Tuning a minibinder against a Shewanella DUF1488 protein

The target is a DUF1488 domain-containing protein from Shewanella.

Target sequence: MNQSVIFGDSCQWDTDRSSVHFVAQQQGMTIDCYINLAALLALSGLEEAQPQQVIALFEQFRFDIEDRAQELIDQEAVDEQGCLVINSI

Starting minibinder sequence: DEAARDAREAERLLAVIERRAALARREGLGAEISRLGPDELLVYFREPRGPESPRLRRVRRYFSRRIERLEELRRRLAQ

Predicted complex (target, then binder):
Amino acid sequence: MNQSVIFGDSCQWDTDRSSVHFVAQQQGMTIDCYINLAALLALSGLEEAQPQQVIALFEQFRFDIEDRAQELIDQEAVDEQGCLVINSI
Amino acid sequence: DEAARDAREAERLLAVIERRAALARREGLGAEISRLGPDELLVYFREPRGPESPRLRRVRRYFSRRIERLEELRRRLAQ
């Protein structure tokens, strides 16, 4: 479980989850990761953002987001679907 | 097969390190980082040269974890 986590470069807005989807890979397994809009707004200090602005915010804070995702993966904090959900940083 | 897996991991990790360094420069996430050459970056990411903002500290942690893993993989592959 503590082998390297490799984050992909792409990210996409997921309307159904109101989150940005990004991907990590560990031990040959893909981990679907999500950071919800509220967490992104809190991280950036903004009160609101449109979906296209959210991708730019994700990229601006990618290091913070991937660092948090790494912590959660190390703690095995995935949900019942095997997805990692970031609600706060 | 373990060596092949390690080689693929090292290749992917190096690619990520390079792309994330470019991102850090474009986003202005550390003026000190943008002025450093490759050898200085390795030293900086292990031992910062002065006060750093909390955000620069997080970026440095991001890179040091990955550089340390890459070095470990390279040592294993060299055996």

Every structure and binding effect described here is computed rather than measured.

What happens when the binder takes L13W, A24V and Y62L together? In its first helix, L13 rests against target I6 and A24 against target F63. In its second, Y62 lies on target F63 and E66 and hydrogen bonds to the latter. The combination is predicted to be severely damaging. No reliable bound arrangement emerges, and the loss cannot be assigned to any one replacement.

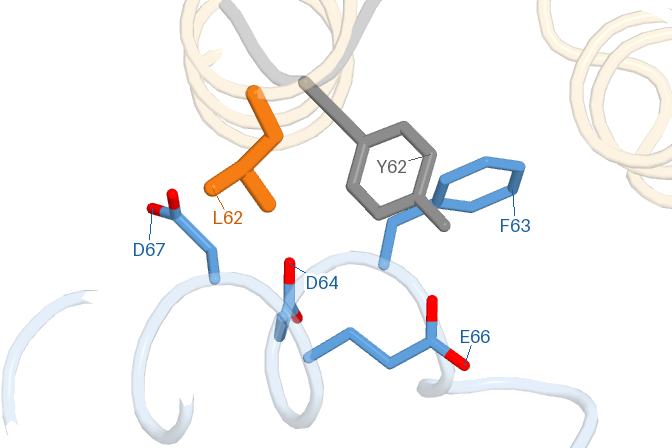
Y62L overlaid on the earlier pose, with the old side chain in gray, the new one in orange, and target F63, D64, E66 and D67 in blue. Dashes in these pictures mark polar contacts in a single prediction; the description keeps to bonds found in a majority of the models.

What about Y62F alone, which keeps the ring that meets target F63 but removes the hydroxyl that bonds to target E66? This variant is expected to be a far weaker binder than the start, and it also lacks a dependable pose. The hydrogen bond therefore seems important, and losing it may have been enough to undo the previous variant.

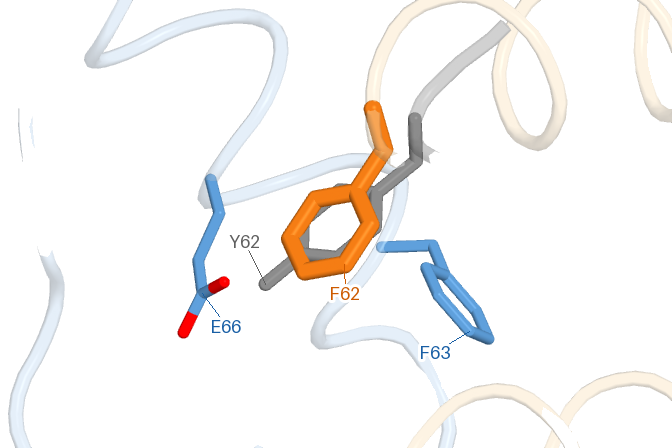
Y62F beside target F63 and E66.

How does E27L fare, at a first-helix glutamate that only grazes target E59 and Q60? The predicted effect is strongly positive, and this becomes the best design so far. The leucine settles against target Q60 and F63. Elsewhere, binder R55 gains a salt bridge to target D64, while binder R58 and R65 pack against target D67 and Q70, respectively. The replacement probably helps both by covering the target's phenylalanine and by removing a negative charge near an acidic surface.

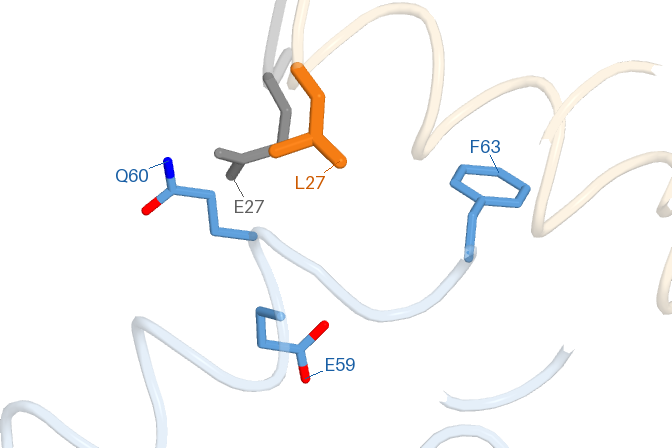
E27L with target E59, Q60 and F63.

Does L27Y suit the same spot, where leucine now touches target Q60 and F63? It is computed to be unfavorable, so leucine stays. Tyrosine lies against target E59 and Q60 but misses F63, and binder R58 loses its packing with target D67. The larger, rigid ring may be unable to turn toward the hydrophobic patch.

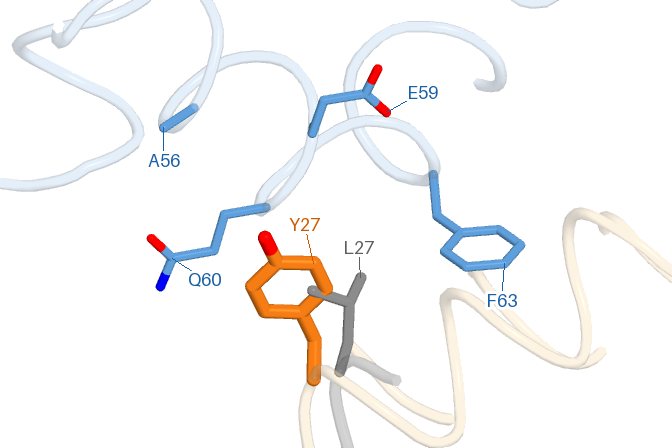
L27Y among target A56, E59, Q60 and F63.

What does L13F do to a first-helix position that, in the best design so far, contacts target S4 and I6? It is predicted to destabilize the complex and is dropped. Phenylalanine meets the same residues, but binder E9 loses its contact with target Q3 and its hydrogen bond to the backbone of target S4. The added bulk may push this end of the helix out of position.

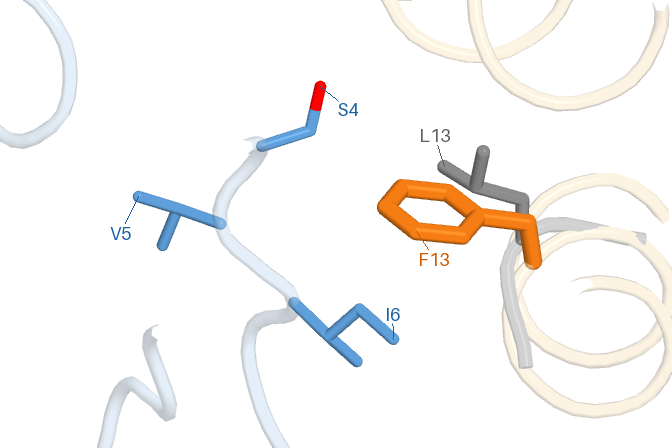
L13F next to target S4, V5 and I6.

How do R5L, A24Y and R55S work as a set? Binder R5 skims target Q3, and A24 sits on target F63. From the second helix, R55 hydrogen bonds to the backbone of target Q60, touches target F61 and pairs with target D64. The set is computed to be highly unfavorable, with no convincing placement on the target. Crowding by tyrosine and loss of the arginine's polar contacts are both plausible causes, but neither is isolated.

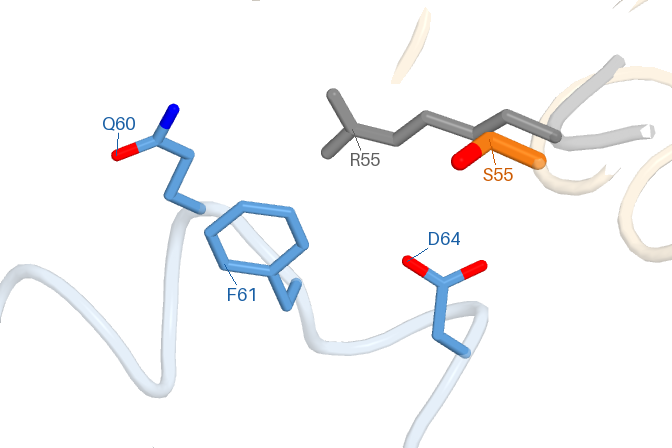
R55S superimposed on the earlier pose, near target Q60, F61 and D64.

What comes of R12F, where the first-helix arginine leans on target I6 and hydrogen bonds to target Q25? It is predicted to be tolerated, with no clear gain, and is not adopted. Phenylalanine keeps the I6 contact and gives up the hydrogen bond, which suggests that bond is dispensable. Farther away, binder R66 gains a salt bridge to target D67 as R55 loses its own to target D64.

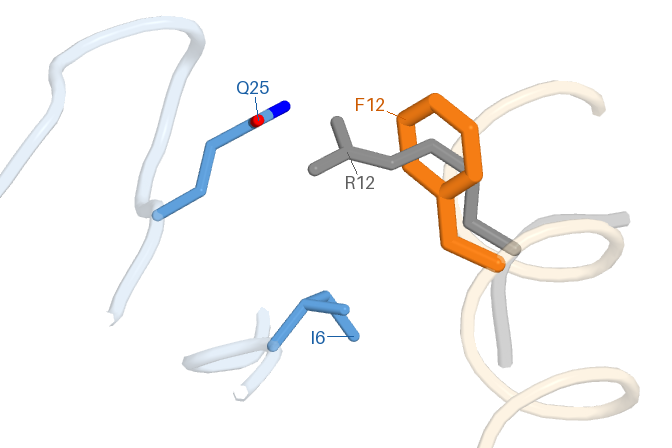
R12F with target I6 and Q25.

Would L27M, offering a flexible hydrophobic chain, serve where leucine meets target Q60 and F63? The predicted effect is negative, and leucine remains. Methionine reaches both residues, though other contacts shift and binder R55 parts from target F61 and D64. Taken with the tyrosine result, this suggests that leucine's compact, branched shape matters as well as its hydrophobicity.

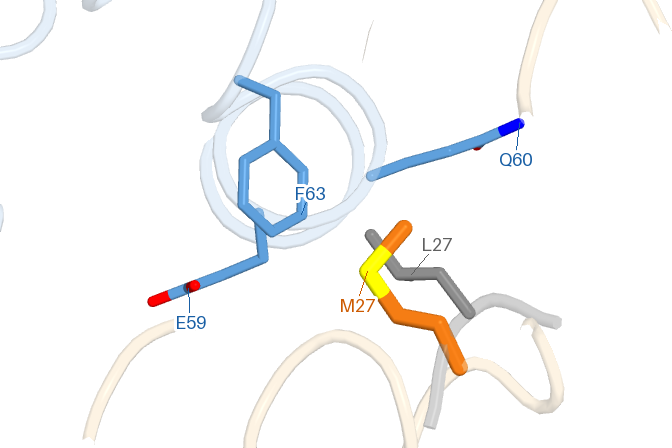
L27M alongside target E59, Q60 and F63.

What if E9H, R20M and R58Y come together? Binder E9 touches target Q3 and hydrogen bonds to target S4, while R58 lies along target D64 and D67, pairing with D64. Binder R20 forms salt bridges with target D9 and E66, bonds to the backbone of target F7 and G8, and rests on target R62 and F63. The variant is predicted to destabilize the complex greatly, leaving no trustworthy pose. Methionine cannot reproduce the arginine's polar network, although the other replacements may share the blame.

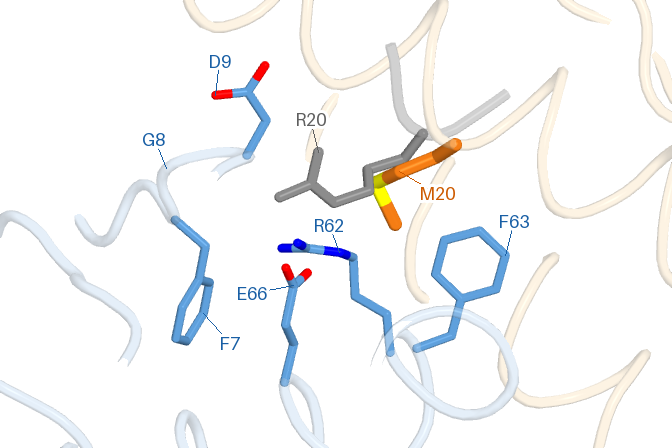
R20M surrounded by target F7, G8, D9, R62, F63 and E66.

How does the second helix take R66L, at an arginine that hydrogen bonds to target Q70? The variant is expected to be a weaker binder and is set aside. Leucine only brushes target V5, and binder E9 loses its hydrogen bonds to target S4 and its contact with target Q3. A long, positively charged side chain probably suits this acidic neighborhood better.

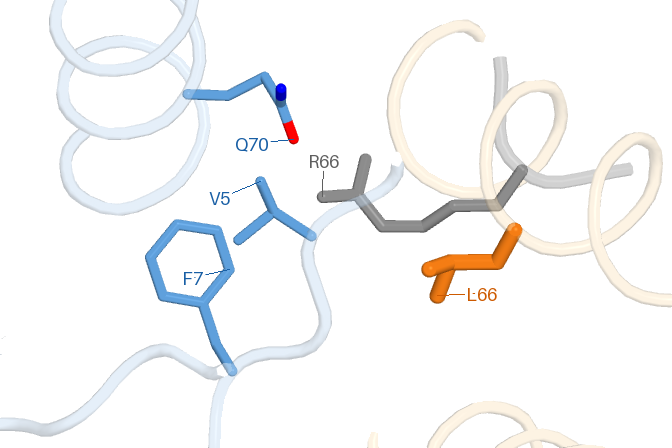
R66L with target V5, F7 and Q70.

What is the effect of L23A, which shortens a first-helix leucine lying against target R62 and F63? It is predicted to be very damaging. Alanine scarcely reaches target F63, and binder E9 and L13 lose their packing with target Q3 and S4, respectively. As a lone replacement, it is good evidence that the leucine's hydrophobic bulk helps hold the interface together.

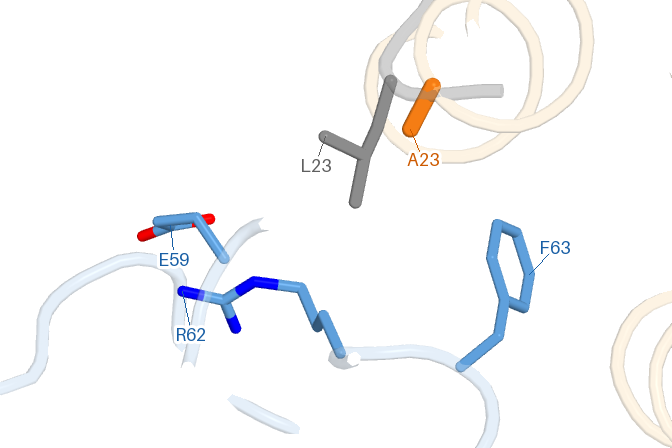
L23A facing target E59, R62 and F63.

Does R55L matter, given that this arginine engages target F61, D64 and the backbone of Q60? The predicted effect is about neutral, and the arginine is retained. Leucine makes no lasting contact with the target, but binder R61 switches its salt bridge from target D67 to E71, and binder R66 pairs with D67. The other arginines of this helix may be compensating.

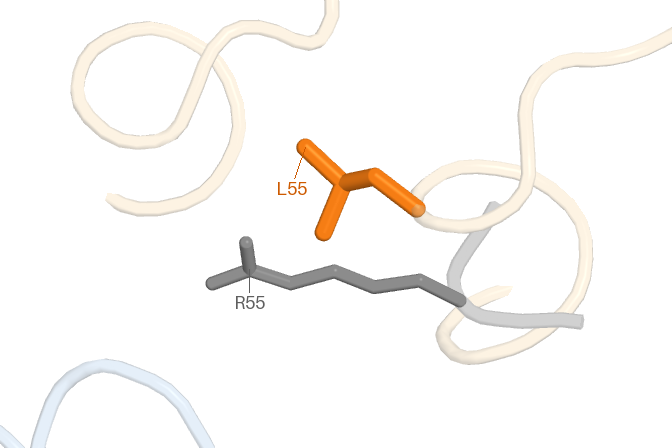
R55L with the old binder laid onto the new pose and no target residue near enough to draw.

What follows from combining R12Q, V16F and L42R? Binder R12 contacts target I6 and Q25, V16 in the same helix only just reaches target I6 and F7, and L42 sits on a strand with no regular target partner. The combination is predicted to be advantageous, and all three replacements join E27L in the best design so far. F16 packs against target I6 and F7, Q12 merely grazes I6, and R42 stays unengaged. Binder R19 gains a hydrogen bond to the backbone of target F7 as R20 loses one. Fuller hydrophobic packing by F16 is an appealing explanation, but no variant tests it alone.

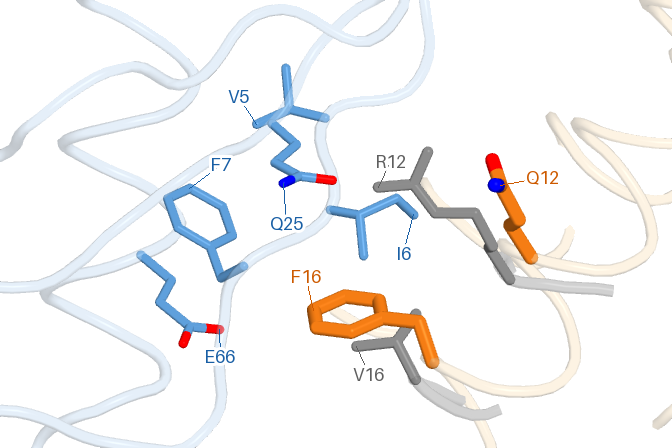
V16F and R12Q with target V5, I6, F7, Q25 and E66.

What about G30R, at a binder loop glycine with no consistent target contact? It is computed to make little difference and is not carried forward. The arginine finds no steady partner either, so its charge probably adds little from here.

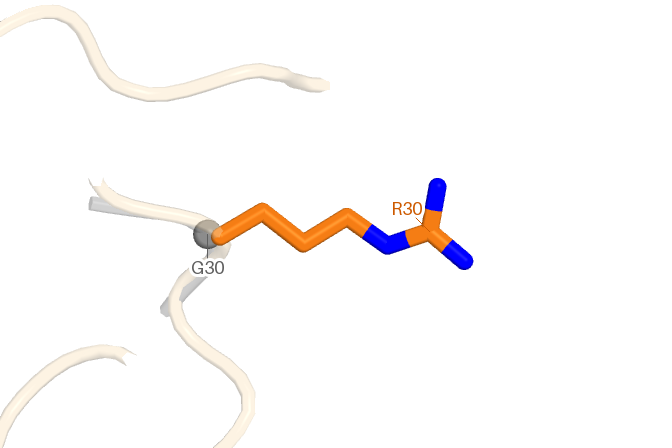
G30R, with no target residue close enough to show.

How does the binder respond to E9Y, R20F and L23W? Its E9 hydrogen bonds to target S4, R20 ties together target D9, E66 and the G8 backbone, and both R20 and L23 lie on target R62 and F63. The predicted effect is sharply negative, and no credible complex forms. These large aromatics likely sacrifice polar bonds and crowd the surface, though their separate effects are unknown.

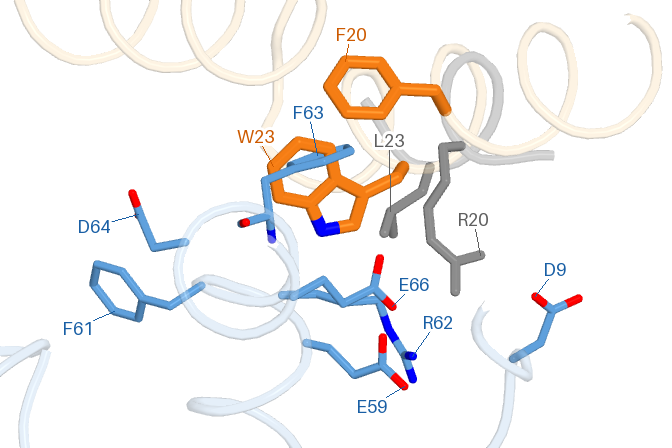
R20F and L23W placed on the earlier pose, near target residues including D9, R62, F63 and E66.

Does L29M change anything where a binder loop leucine touches target F63? It is predicted to be tolerated without an evident benefit, so leucine is kept. Methionine makes the same contact, suggesting that this position is less particular about shape than binder position 27.

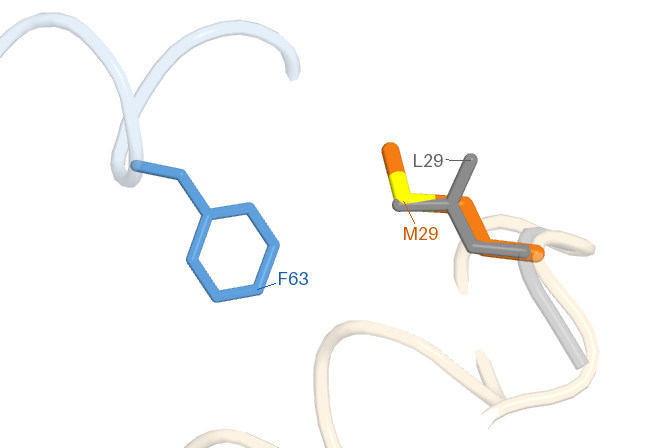
L29M beside target F63.

What does L41Y bring, at a binder strand position that has no persistent contact with the target? It is predicted to stabilize the complex and enters the best design so far. Tyrosine makes no steady contact either, although binder R20 recovers its hydrogen bond to the backbone of target F7. An indirect effect through the binder's fold is possible, but the tyrosine's contacts do not explain the gain.

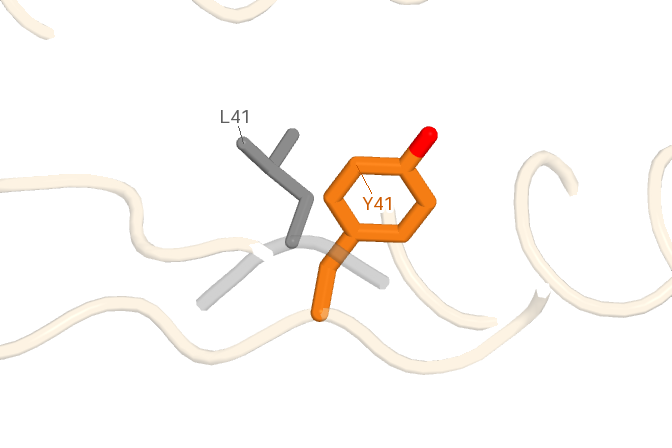
L41Y, too far from the target for any of its residues to be drawn.

How does R69S fare, where the second-helix arginine lightly touches target M1, N2 and S4? It is computed to be unfavorable, so arginine stays. Serine only skims target S4. Binder L27 and R66 gain contacts, but E9 loses its packing and backbone hydrogen bond with target S4, and R58 loses its packing with target D64. The long side chain may help position the target's N-terminal segment.

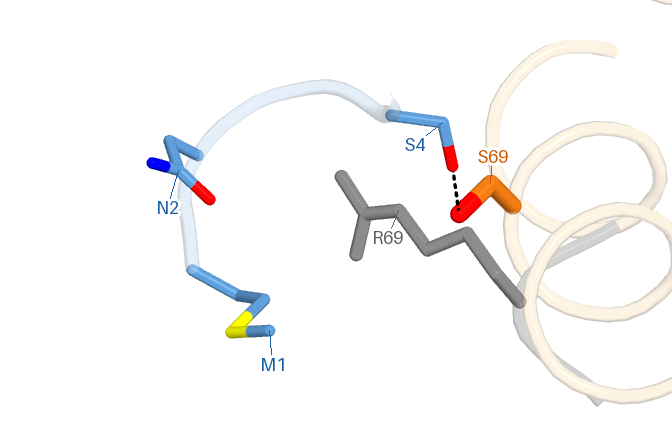
R69S near target M1, N2 and S4.

The best design overall carries R12Q, V16F, E27L, L41Y and L42R. Its interface is modelled with confidence, and it is expected to be a much stronger binder than the start.

Final sequence: DEAARDAREAEQLLAFIERRAALARRLGLGAEISRLGPDEYRVYFREPRGPESPRLRRVRRYFSRRIERLEELRRRLAQ

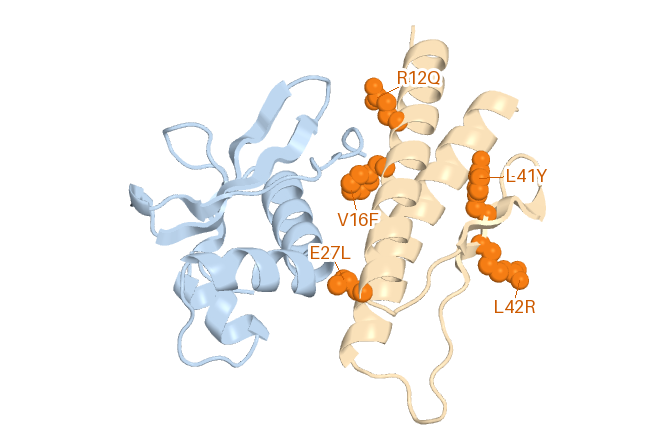
The whole final complex, with the target in pale blue, the binder in pale orange and the side chains that differ from the start as orange spheres.

The predictions favor a binder that surrounds target F63 with well-fitted hydrophobic side chains, here the binder's L23, A24, V59, Y62 and its own F63. Binder position 23 needs more bulk than alanine, and position 62 needs the tyrosine hydroxyl that reaches target E66. At binder position 27, leucine is preferred to glutamate, tyrosine and methionine, even though it is not among the steady contacts in the final model.

Around that patch, the predictions favor arginines facing the target's acidic residues: binder R19 and R20 at target D9, R20 also at target E66, R58 at target D64, and R65 and R66 at target D67. Along the target's N-terminal segment, the preferred design has E9 hydrogen bonding to target S4 and F16 covering target I6 and F7. Leucine over phenylalanine at binder position 13, arginine over serine at 69 and tyrosine over leucine at 41 are also favored, while positions 12, 29, 30 and 55 allow some freedom.

The changes to avoid, by these predictions, are trimming binder L23, removing the Y62 hydroxyl, and trading R66 for a hydrophobic residue. Replacing binder R20 or enlarging A24 also looks risky, though that evidence comes only from variants with several replacements.